# Interface variants of a minibinder against a Streptomyces DjlA N-terminal domain-containing protein

The target is a co-chaperone DjlA N-terminal domain-containing protein from Streptomyces, and the sequence used here may represent a single domain of it. The site considered is mostly helical, with adjoining loops, and presents a mixture of nonpolar, polar and charged side chains.

Target sequence: MRLGRGAGDRHPGPGEPGPEPHSHLRRGRMITTGETLITTSDIDDLVGRVRLGAGDTRELEAARDALFAGGLTPAEAQRIRQRLMVTALRHGGDLLAKVLGRLTPRETAMVRRYAHRLANYLDTQDIWAAQPVMLTLMRFGIPYDEAESIAVAILFQVW

The binder is a 76-residue protein with three helices.

Starting sequence: METFEEIYRRRLAELRAAAGSSRRHRMRIVVDAADEFVELYRRVAREEGEEELAEEMAEAKRYMSEMMELVPRLDQ

This is the structural model for those sequences.
């Protein structure tokens, strides 16, 4: 298998208290994209939001534990992230903010306007693909360019 | 049939060749790559089982992150 390592810079982030504070080994915009990863904090925020609405949080807490314990197949992890995204669209919070942080203000407003309808649609889908999501967003009335950006932002979080 | 890495290399080259084009055009390349990864995932999972996909899916996620990052960098 030929694995292309694009940047080739594997140096760690801020977790290494380095002796070289002036190092420029960190490259590009990788630091600005760390927000694309779902963290335990994002899920704990969702748990709090569901709990404030008097909802059952056991499934979310189990999902958090399963996602970070290791041992899931890629498909299992993806399904969990899909469930988290549907919940985030319905309840808001830090996970939704990560999707919206990659979008323009106009795109953000469109996602917020249609969040519940989008969540209901996505909840019916076993596998999420860019073009069906784009088509659904366009059926809500979102123009092509914005629908494309929104679809990619959502899919990136759940893959 | 292309592998996940081969799809990535082809779409990355296409994305770089589209430098100077509109952001819309470059995002379309990324969207098409995402759809190809999904279709390859479905095929391999059906034919060989999901067990064979763990490393490739981790790589595909990294590939998508790199292409998403590259889109605005090519505005210049």
């Amino acid at each position: 298998m030929r694995l292309g390592r694009g940047a080739g810079d594997r140096h760690p982030g801020p977790g290494e208290p380095g002796p070289e504070p002036h190092s420029h080994l960190r490259r590009g915009r990788m630091i600005t994209t760390g927000e694309t990863l779902i963290t335990t904090s994002d899920i704990d925020d969702l748990v709090g939001r569901v709990r404030l609405g008097a909802g059952d949080t056991r499934e979310l807490e189990a999902a958090r534990d399963a996602l970070f314990a290791g041992g899931l197949t890629p498909a299992e992890a993806q399904r969990i992230r899909q469930r988290l995204m549907v919940t985030a669209l319905r309840h808001g919070g830090d996970l939704l903010a990560k999707v919206l942080g990659r979008l323009t203000p106009r795109e953000t407003a469109m996602v917020r306007r249609y969040a519940h309808r989008l969540a209901n649609y996505l909840d019916t889908q076993d596998i999420w693909a860019a073009q069906p999501v784009m088509l659904t967003l366009m059926r809500f009335g979102i123009p092509y360019d914005e629908a494309e950006s929104i679809a990619v932002a959502i899919l990136f979080q759940v893959w | 049939m292309e592998t996940f890495e081969e799809i990535y290399r082809r779409r990355l080259a296409e994305l770089r060749a589209a430098a100077g084009s509109s952001r819309r055009h470059r995002m379309r390349i990324v969207v098409d790559a995402a759809d190809e990864f999904v279709e390859l995932y479905r095929r391999v999972a059906r034919e060989e089982g999901e067990e064979e996909l763990a490393e490739e899916m981790a790589e595909a996620k990294r590939y998508m992150s790199e292409m998403m990052e590259l889109v605005p960098r090519l505005d210049q």

All structures and changes in binding come from computational prediction, and none is measured experimentally. Each variant is made from the best design so far and compared with it. Edits always refer to the binder, and they are carried forward only where stated.

## The central faces of helices 2 and 3

The first variant combines E5R, V38L and S65F, one edit in each helix, and its predicted binding is weaker than that of the starting design. The edits reverse a charge, enlarge an aliphatic side chain and replace a hydroxyl with an aromatic ring. Neither design is placed reliably on the target, so contacts cannot explain the difference.

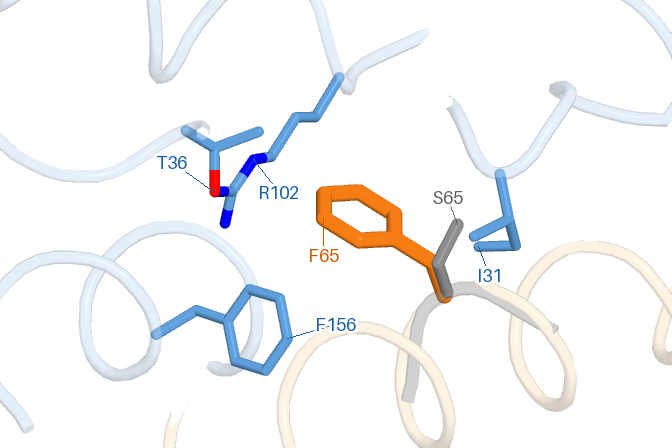
S65F near target I31, T36, R102 and F156, with the old side chain in gray, the new one in orange and target residues in blue. Each close-up shows one of several predicted models, with close polar atoms joined by dashes; the text goes by what most predictions agree on, which may be fewer bonds.

With V31Y and D35F, both in helix 2, the design comes out behind in the prediction. Large aromatic groups replace a small branched side chain and a carboxylate about one turn apart. The binding mode remains uncertain, and the result cannot be assigned to either edit.

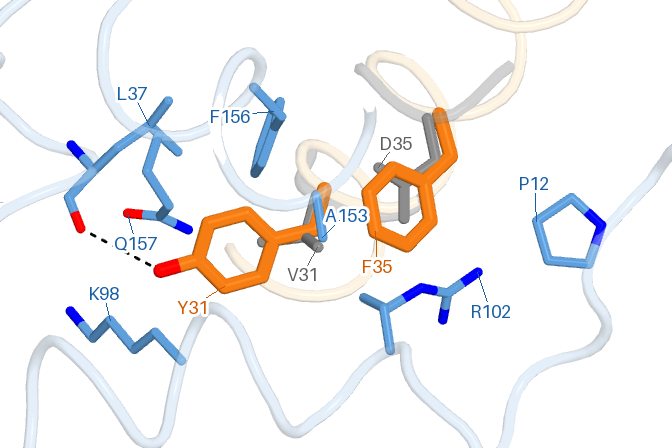
V31Y and D35F with nearby target residues, including K98, R102, F156 and Q157.

R42A in helix 2, together with K61N and M64F in helix 3, weakens predicted binding. This variant removes two positive charges and exchanges a flexible methionine for a rigid ring. Again there is no dependable model of the complex from which to read a cause.

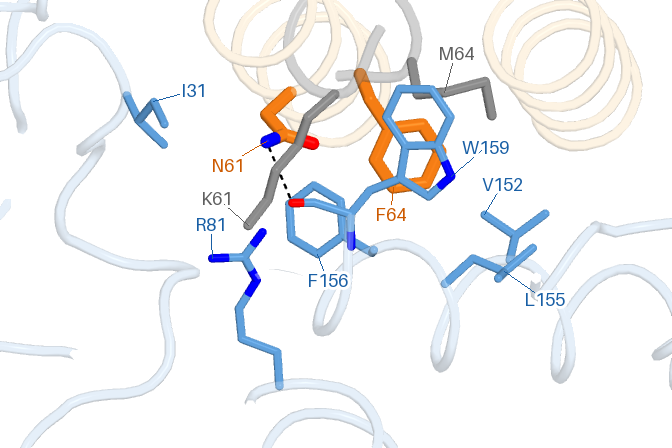
K61N and M64F among target residues including R81, V152, F156 and W159.

The combination of R42Q, M64L and R73E comes out ahead in the prediction, and all three edits are carried forward. The binder now takes up a well-defined position. Its Q42 rests against target I127, and its L64 meets a hydrophobic patch formed by target V152, F156 and W159. Binder E73, in the terminal loop, makes no consistent contact at this stage. Leucine plausibly fits the patch better than methionine or phenylalanine, but the accompanying edits differ between variants, so L64 cannot take the credit alone.

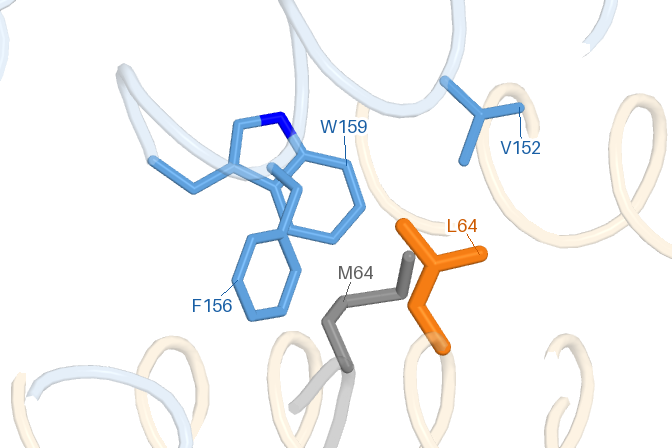
M64L with target V152, F156 and W159.

## Helix 2 contacts and the flanking positions

For R24I, V38I and E50D, predicted binding is much weaker. In the best design so far, R24 of helix 2 lies against target Y144 and forms a salt bridge with target D145, which isoleucine cannot do. Binder V38 sits among target A129, L155 and W159, while binder E50, in helix 3, touches target A75. The edits enlarge the former and shorten the latter. The variant has no reliable placement, leaving lost charge pairing and altered packing as possible causes.

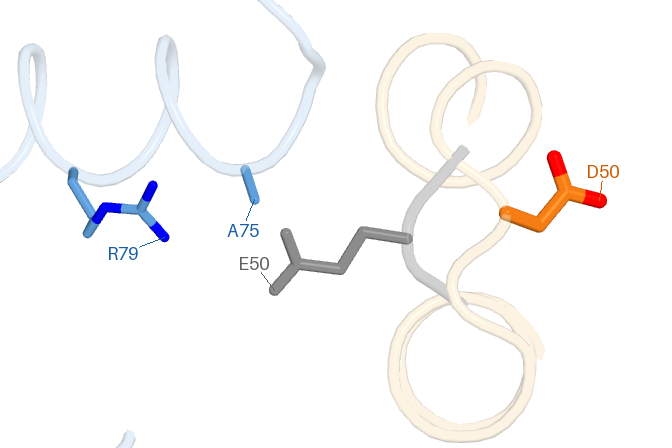
E50D beside target A75 and R79.

A variant carrying V31I, Y41F and E73R comes out far behind in the prediction. Before the edits, binder V31 contacts target Q131 and E148, and binder Y41 only grazes target A75 and Q78. The changes in helix 2 are small, an added carbon and a deleted hydroxyl, whereas E73R restores the original positive charge in the loop. The binding mode becomes uncertain, and the earlier contacts do not reveal which change matters.

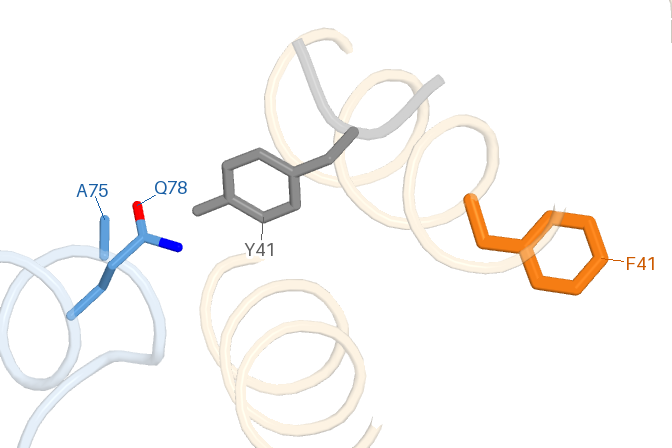
Y41F beside target A75 and Q78.

Introducing M27R, D35N and M68H greatly weakens predicted binding. Binder D35 ordinarily lies against target A129 and A130 and hydrogen bonds to the backbone of target A130 and Q131. A carboxylate is well suited to backbone NH groups, and neutral asparagine may be a poorer partner. The two methionines, M27 against target E148 and M68 against target V152, both give way to more polar residues. The new contacts cannot be established because the variant no longer settles convincingly on the target.

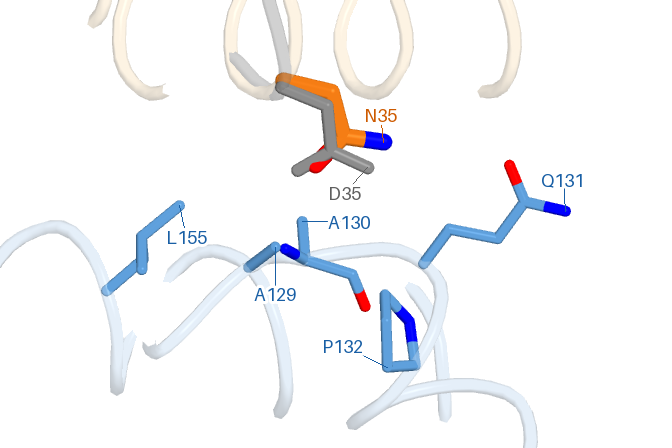
D35N with target A129, A130, Q131, P132 and L155.

## Helix 3 and the adjoining helices

With L53A and E56R in helix 3, predicted binding is much stronger, and this variant becomes the best design so far. Neither position contacts the target consistently, before or after editing, but the binder shifts on the site. Its Y41 now packs against target Q78 and hydrogen bonds to it, its E51 gains a hydrogen bond to target T73, and its E50 loses contact with target A75. The effect appears indirect, perhaps arising from helix packing or from reduced negative charge in an acidic stretch of the binder.

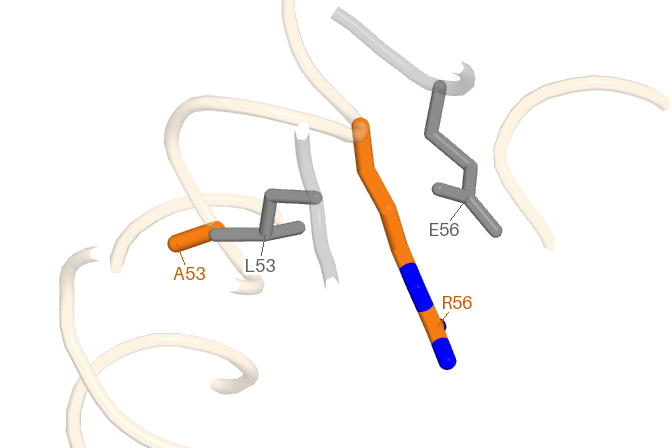
L53A and E56R, with no target residue close enough to be drawn.

The pair V38L and M57L leaves the design far behind in the prediction. Binder V38 contacts target A129 and W159, whereas L38 retains only the alanine contact. Binder position 57 touches target W159 as either methionine or leucine. The binder also moves, bringing its A34 against target W159 but losing the packing of Y41 against target Q78, the salt bridge from E50 to target R79 and the hydrogen bond from E51 to target T73. A change of shape in the nonpolar center may therefore disturb polar contacts at the edge.

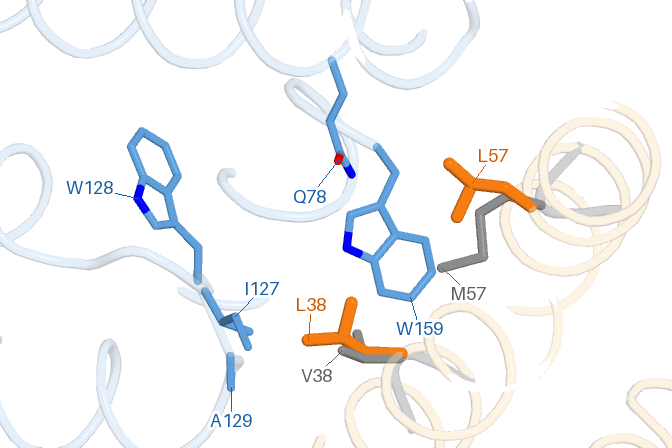
V38L and M57L with target Q78, I127, W128, A129 and W159.

Y8G in helix 1 and R56G in helix 3 give stronger predicted binding, and both are retained. Neither position has a regular partner on the target in either design. Elsewhere, binder R23 and S65 gain hydrogen bonds to target S149 and E35, respectively, and binder A34 meets target W159. Binder Y41 loses its packing against target Q78 but keeps the hydrogen bond. Glycine usually destabilizes helices, and local contacts do not explain the gain. The result does show that a favorable prediction does not require arginine at position 56.

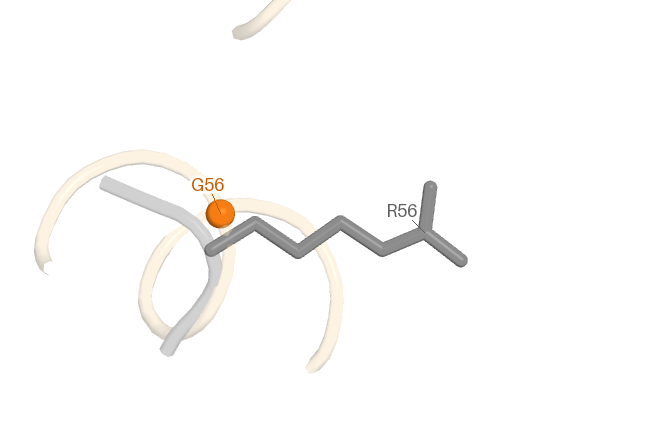
R56G, with no target residue near enough to appear.

When V38L is combined with A60M, predicted binding is much weaker. In the best design so far, V38 touches target A129 and the small A60 of helix 3 lies against target W159. Both edits add bulk, and the variant cannot be positioned with confidence. Crowding is a reasonable inference, consistent with every variant that enlarges V38, although none changes that residue alone.

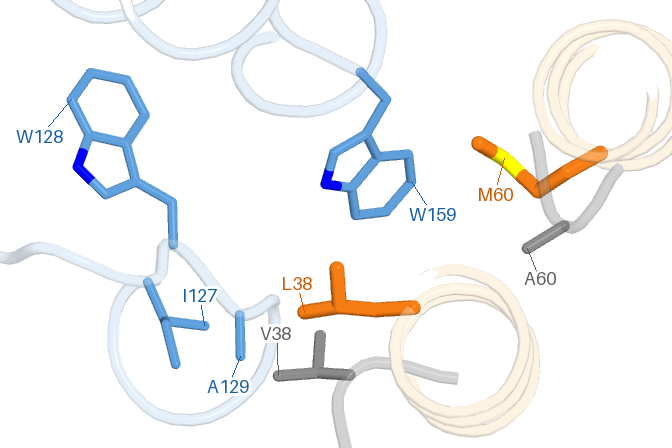
V38L and A60M near target I127, W128, A129 and W159.

## The polar rim and the aromatic patch

E51T and M68D, at opposite ends of helix 3, put the design far behind in the prediction. Binder E51 packs against target T73 and A75, hydrogen bonding to the threonine and to the backbone of the alanine. A threonine in its place may be too short to do the same. Binder M68 covers target R102, V152 and F156. Aspartate could in principle pair with the arginine, but it would bring a charge onto an otherwise nonpolar surface. The modelled complex is too uncertain to confirm either explanation.

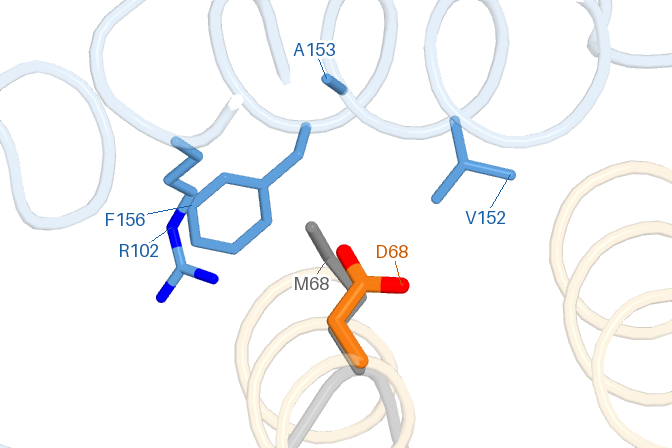
M68D with target R102, V152, A153 and F156.

Predicted binding is much weaker for the variant with R28Y and E51Y. In helix 2, the hydrogen bond from R28 to target Q131 is replaced by a glancing contact between Y28 and target Y144. Binder Y51 lies against target P74 and lacks the hydrogen bonds of the glutamate. As the binder shifts, its E50 trades the salt bridge with target R79 for a hydrogen bond to target T73, its R23 loses target S149, and its F37 leaves target W159. Aromatic packing seems a poor substitute for these polar contacts.

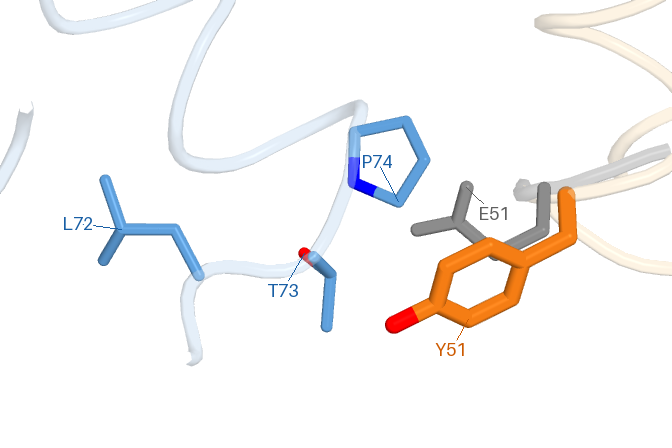
E51Y beside target L72, T73 and P74.

The variant with M27I, S65D and L74D comes out far behind in the prediction. Beforehand, binder M27 contacts target E148, binder S65 touches target F156 and hydrogen bonds to target E35, and L74 in the binder's terminal loop lies against target D145 and E146. Both new aspartates would thus face acidic residues. Repulsion is a plausible cause, although the variant has no trustworthy placement and the branched I27 may also contribute.

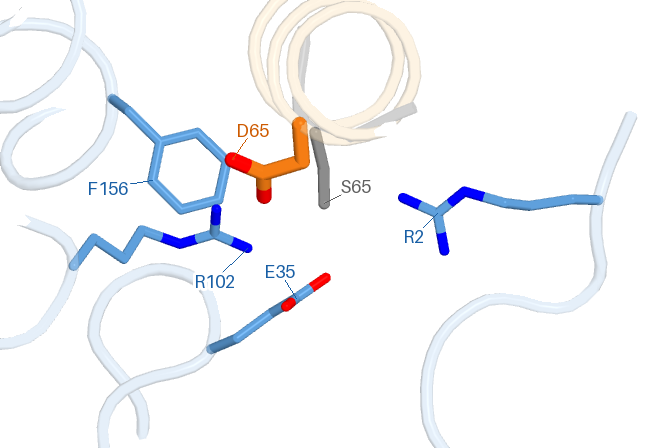
S65D with target R2, E35, R102 and F156.

Editing helix 3 with E50Q, E55Y and A60G makes predicted binding weaker. Neutral Q50 gives up the salt bridge with target R79 and only brushes target A75. Binder Y55 makes less contact with target P74 than the glutamate does, and G60, lacking the alanine methyl group, scarcely reaches target W159. Farther along, binder K61 loses target G34 and binder S65 loses its hydrogen bond to target E35, suggesting a looser fit along the helix.

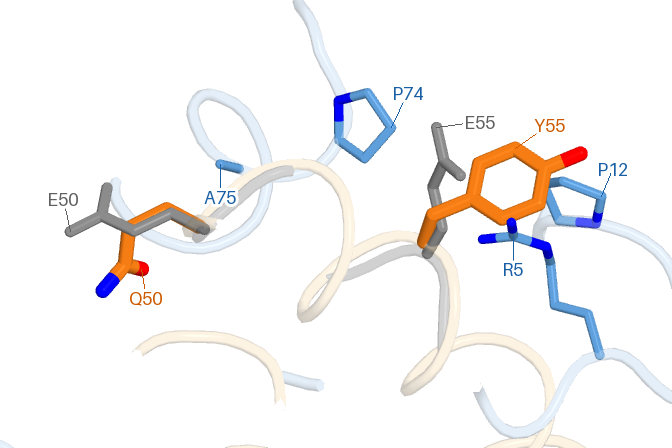
E55Y and E50Q with target R5, P12, P74 and A75.

Y41K and K61Y together produce much weaker predicted binding. Binder K41 makes only marginal contact with target Q78, without the tyrosine's hydrogen bond. Binder K61 lies against target G34, F156 and W159 and hydrogen bonds to the backbone of the latter two, despite the nearby positive charge of target R81. Y61 keeps the packing but bonds to the backbone of target G34 instead. Binder R23, E50 and M68 also lose their interactions with target S149, R79 and R102, respectively. Any relief of charge repulsion appears insufficient to offset these changes.

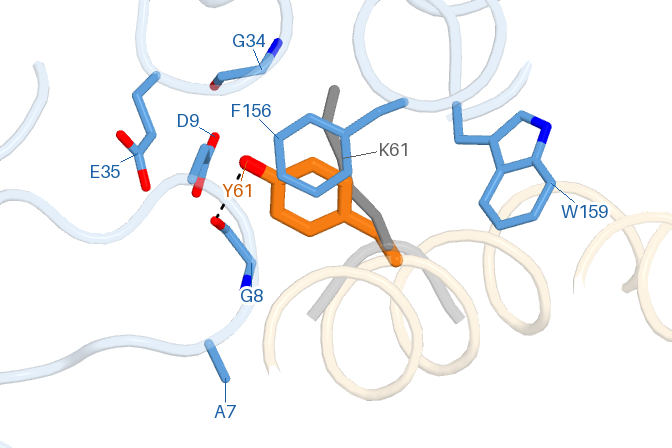
K61Y among target residues including G34, E35, F156 and W159.

## The end of helix 3 and the terminal loop

With R62L, E69D and Q76Y, the design comes out behind in the prediction. Binder position 62 has no stable target contact in either form. Binder E69 sits near the like charge of target E35, whereas D69 forms a salt bridge with target R102. However, Y76 loses the glutamine's packing against target P105 and its hydrogen bonds to target T104 and the backbone of target R106. The contacts from binder K61 to target G34 and from binder S65 to target E35 also disappear. These losses may outweigh the new salt bridge.

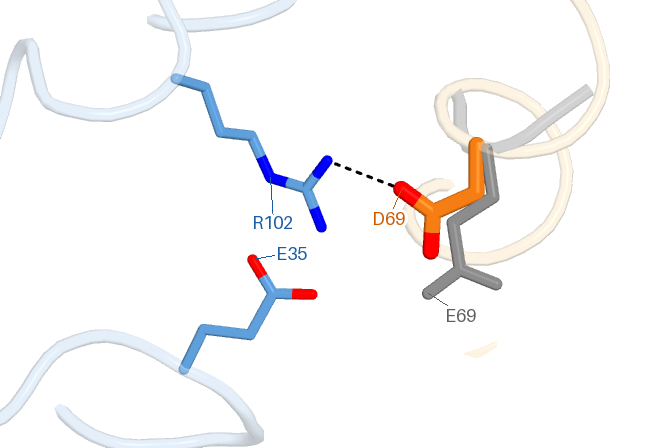
E69D with target E35 and R102.

## The complete interface

The best design overall is the variant that introduces Y8G and R56G. Relative to the start it carries Y8G, R42Q, L53A, E56G, M64L and R73E. Its predicted binding is much stronger, and its interface is modelled with confidence.

Final sequence: METFEEIGRRRLAELRAAAGSSRRHRMRIVVDAADEFVELYQRVAREEGEEEAAEGMAEAKRYLSEMMELVPELDQ

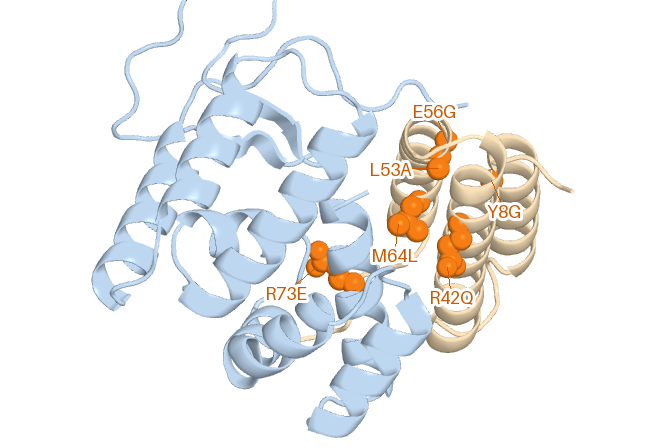
The whole final complex, with the target in pale blue, the binder in pale orange and side chains that differ from the start as orange spheres.

The predictions favor a binder that covers target V152, F156 and W159 with closely fitted nonpolar side chains from helices 2 and 3. These include leucine at 64, methionine at 57 and 68, and alanine at 34 and 60, with a compact valine at 38 against neighboring target A129. Lysine at 61 adds both packing and hydrogen bonds to the target backbone.

Around this center, the predictions favor polar groups of matching reach and charge. Binder D35 and E51 engage the target backbone, R24 and E50 pair with target D145 and R79, and R28, Y41, S65 and Q76 hydrogen bond to target Q131, Q78, E35 and T104, respectively. Positions without direct contact also matter, with the best design carrying small residues at 8, 53 and 56.

Because every variant combines edits, these preferences remain inferences at the level of single residues. Taken together, the predictions argue against extra bulk at binder positions 38 and 60, polar replacements for M68, acidic side chains at 65 and 74, and aromatic rings in place of the hydrogen-bonding residues at 28, 35, 51, 61 and 76.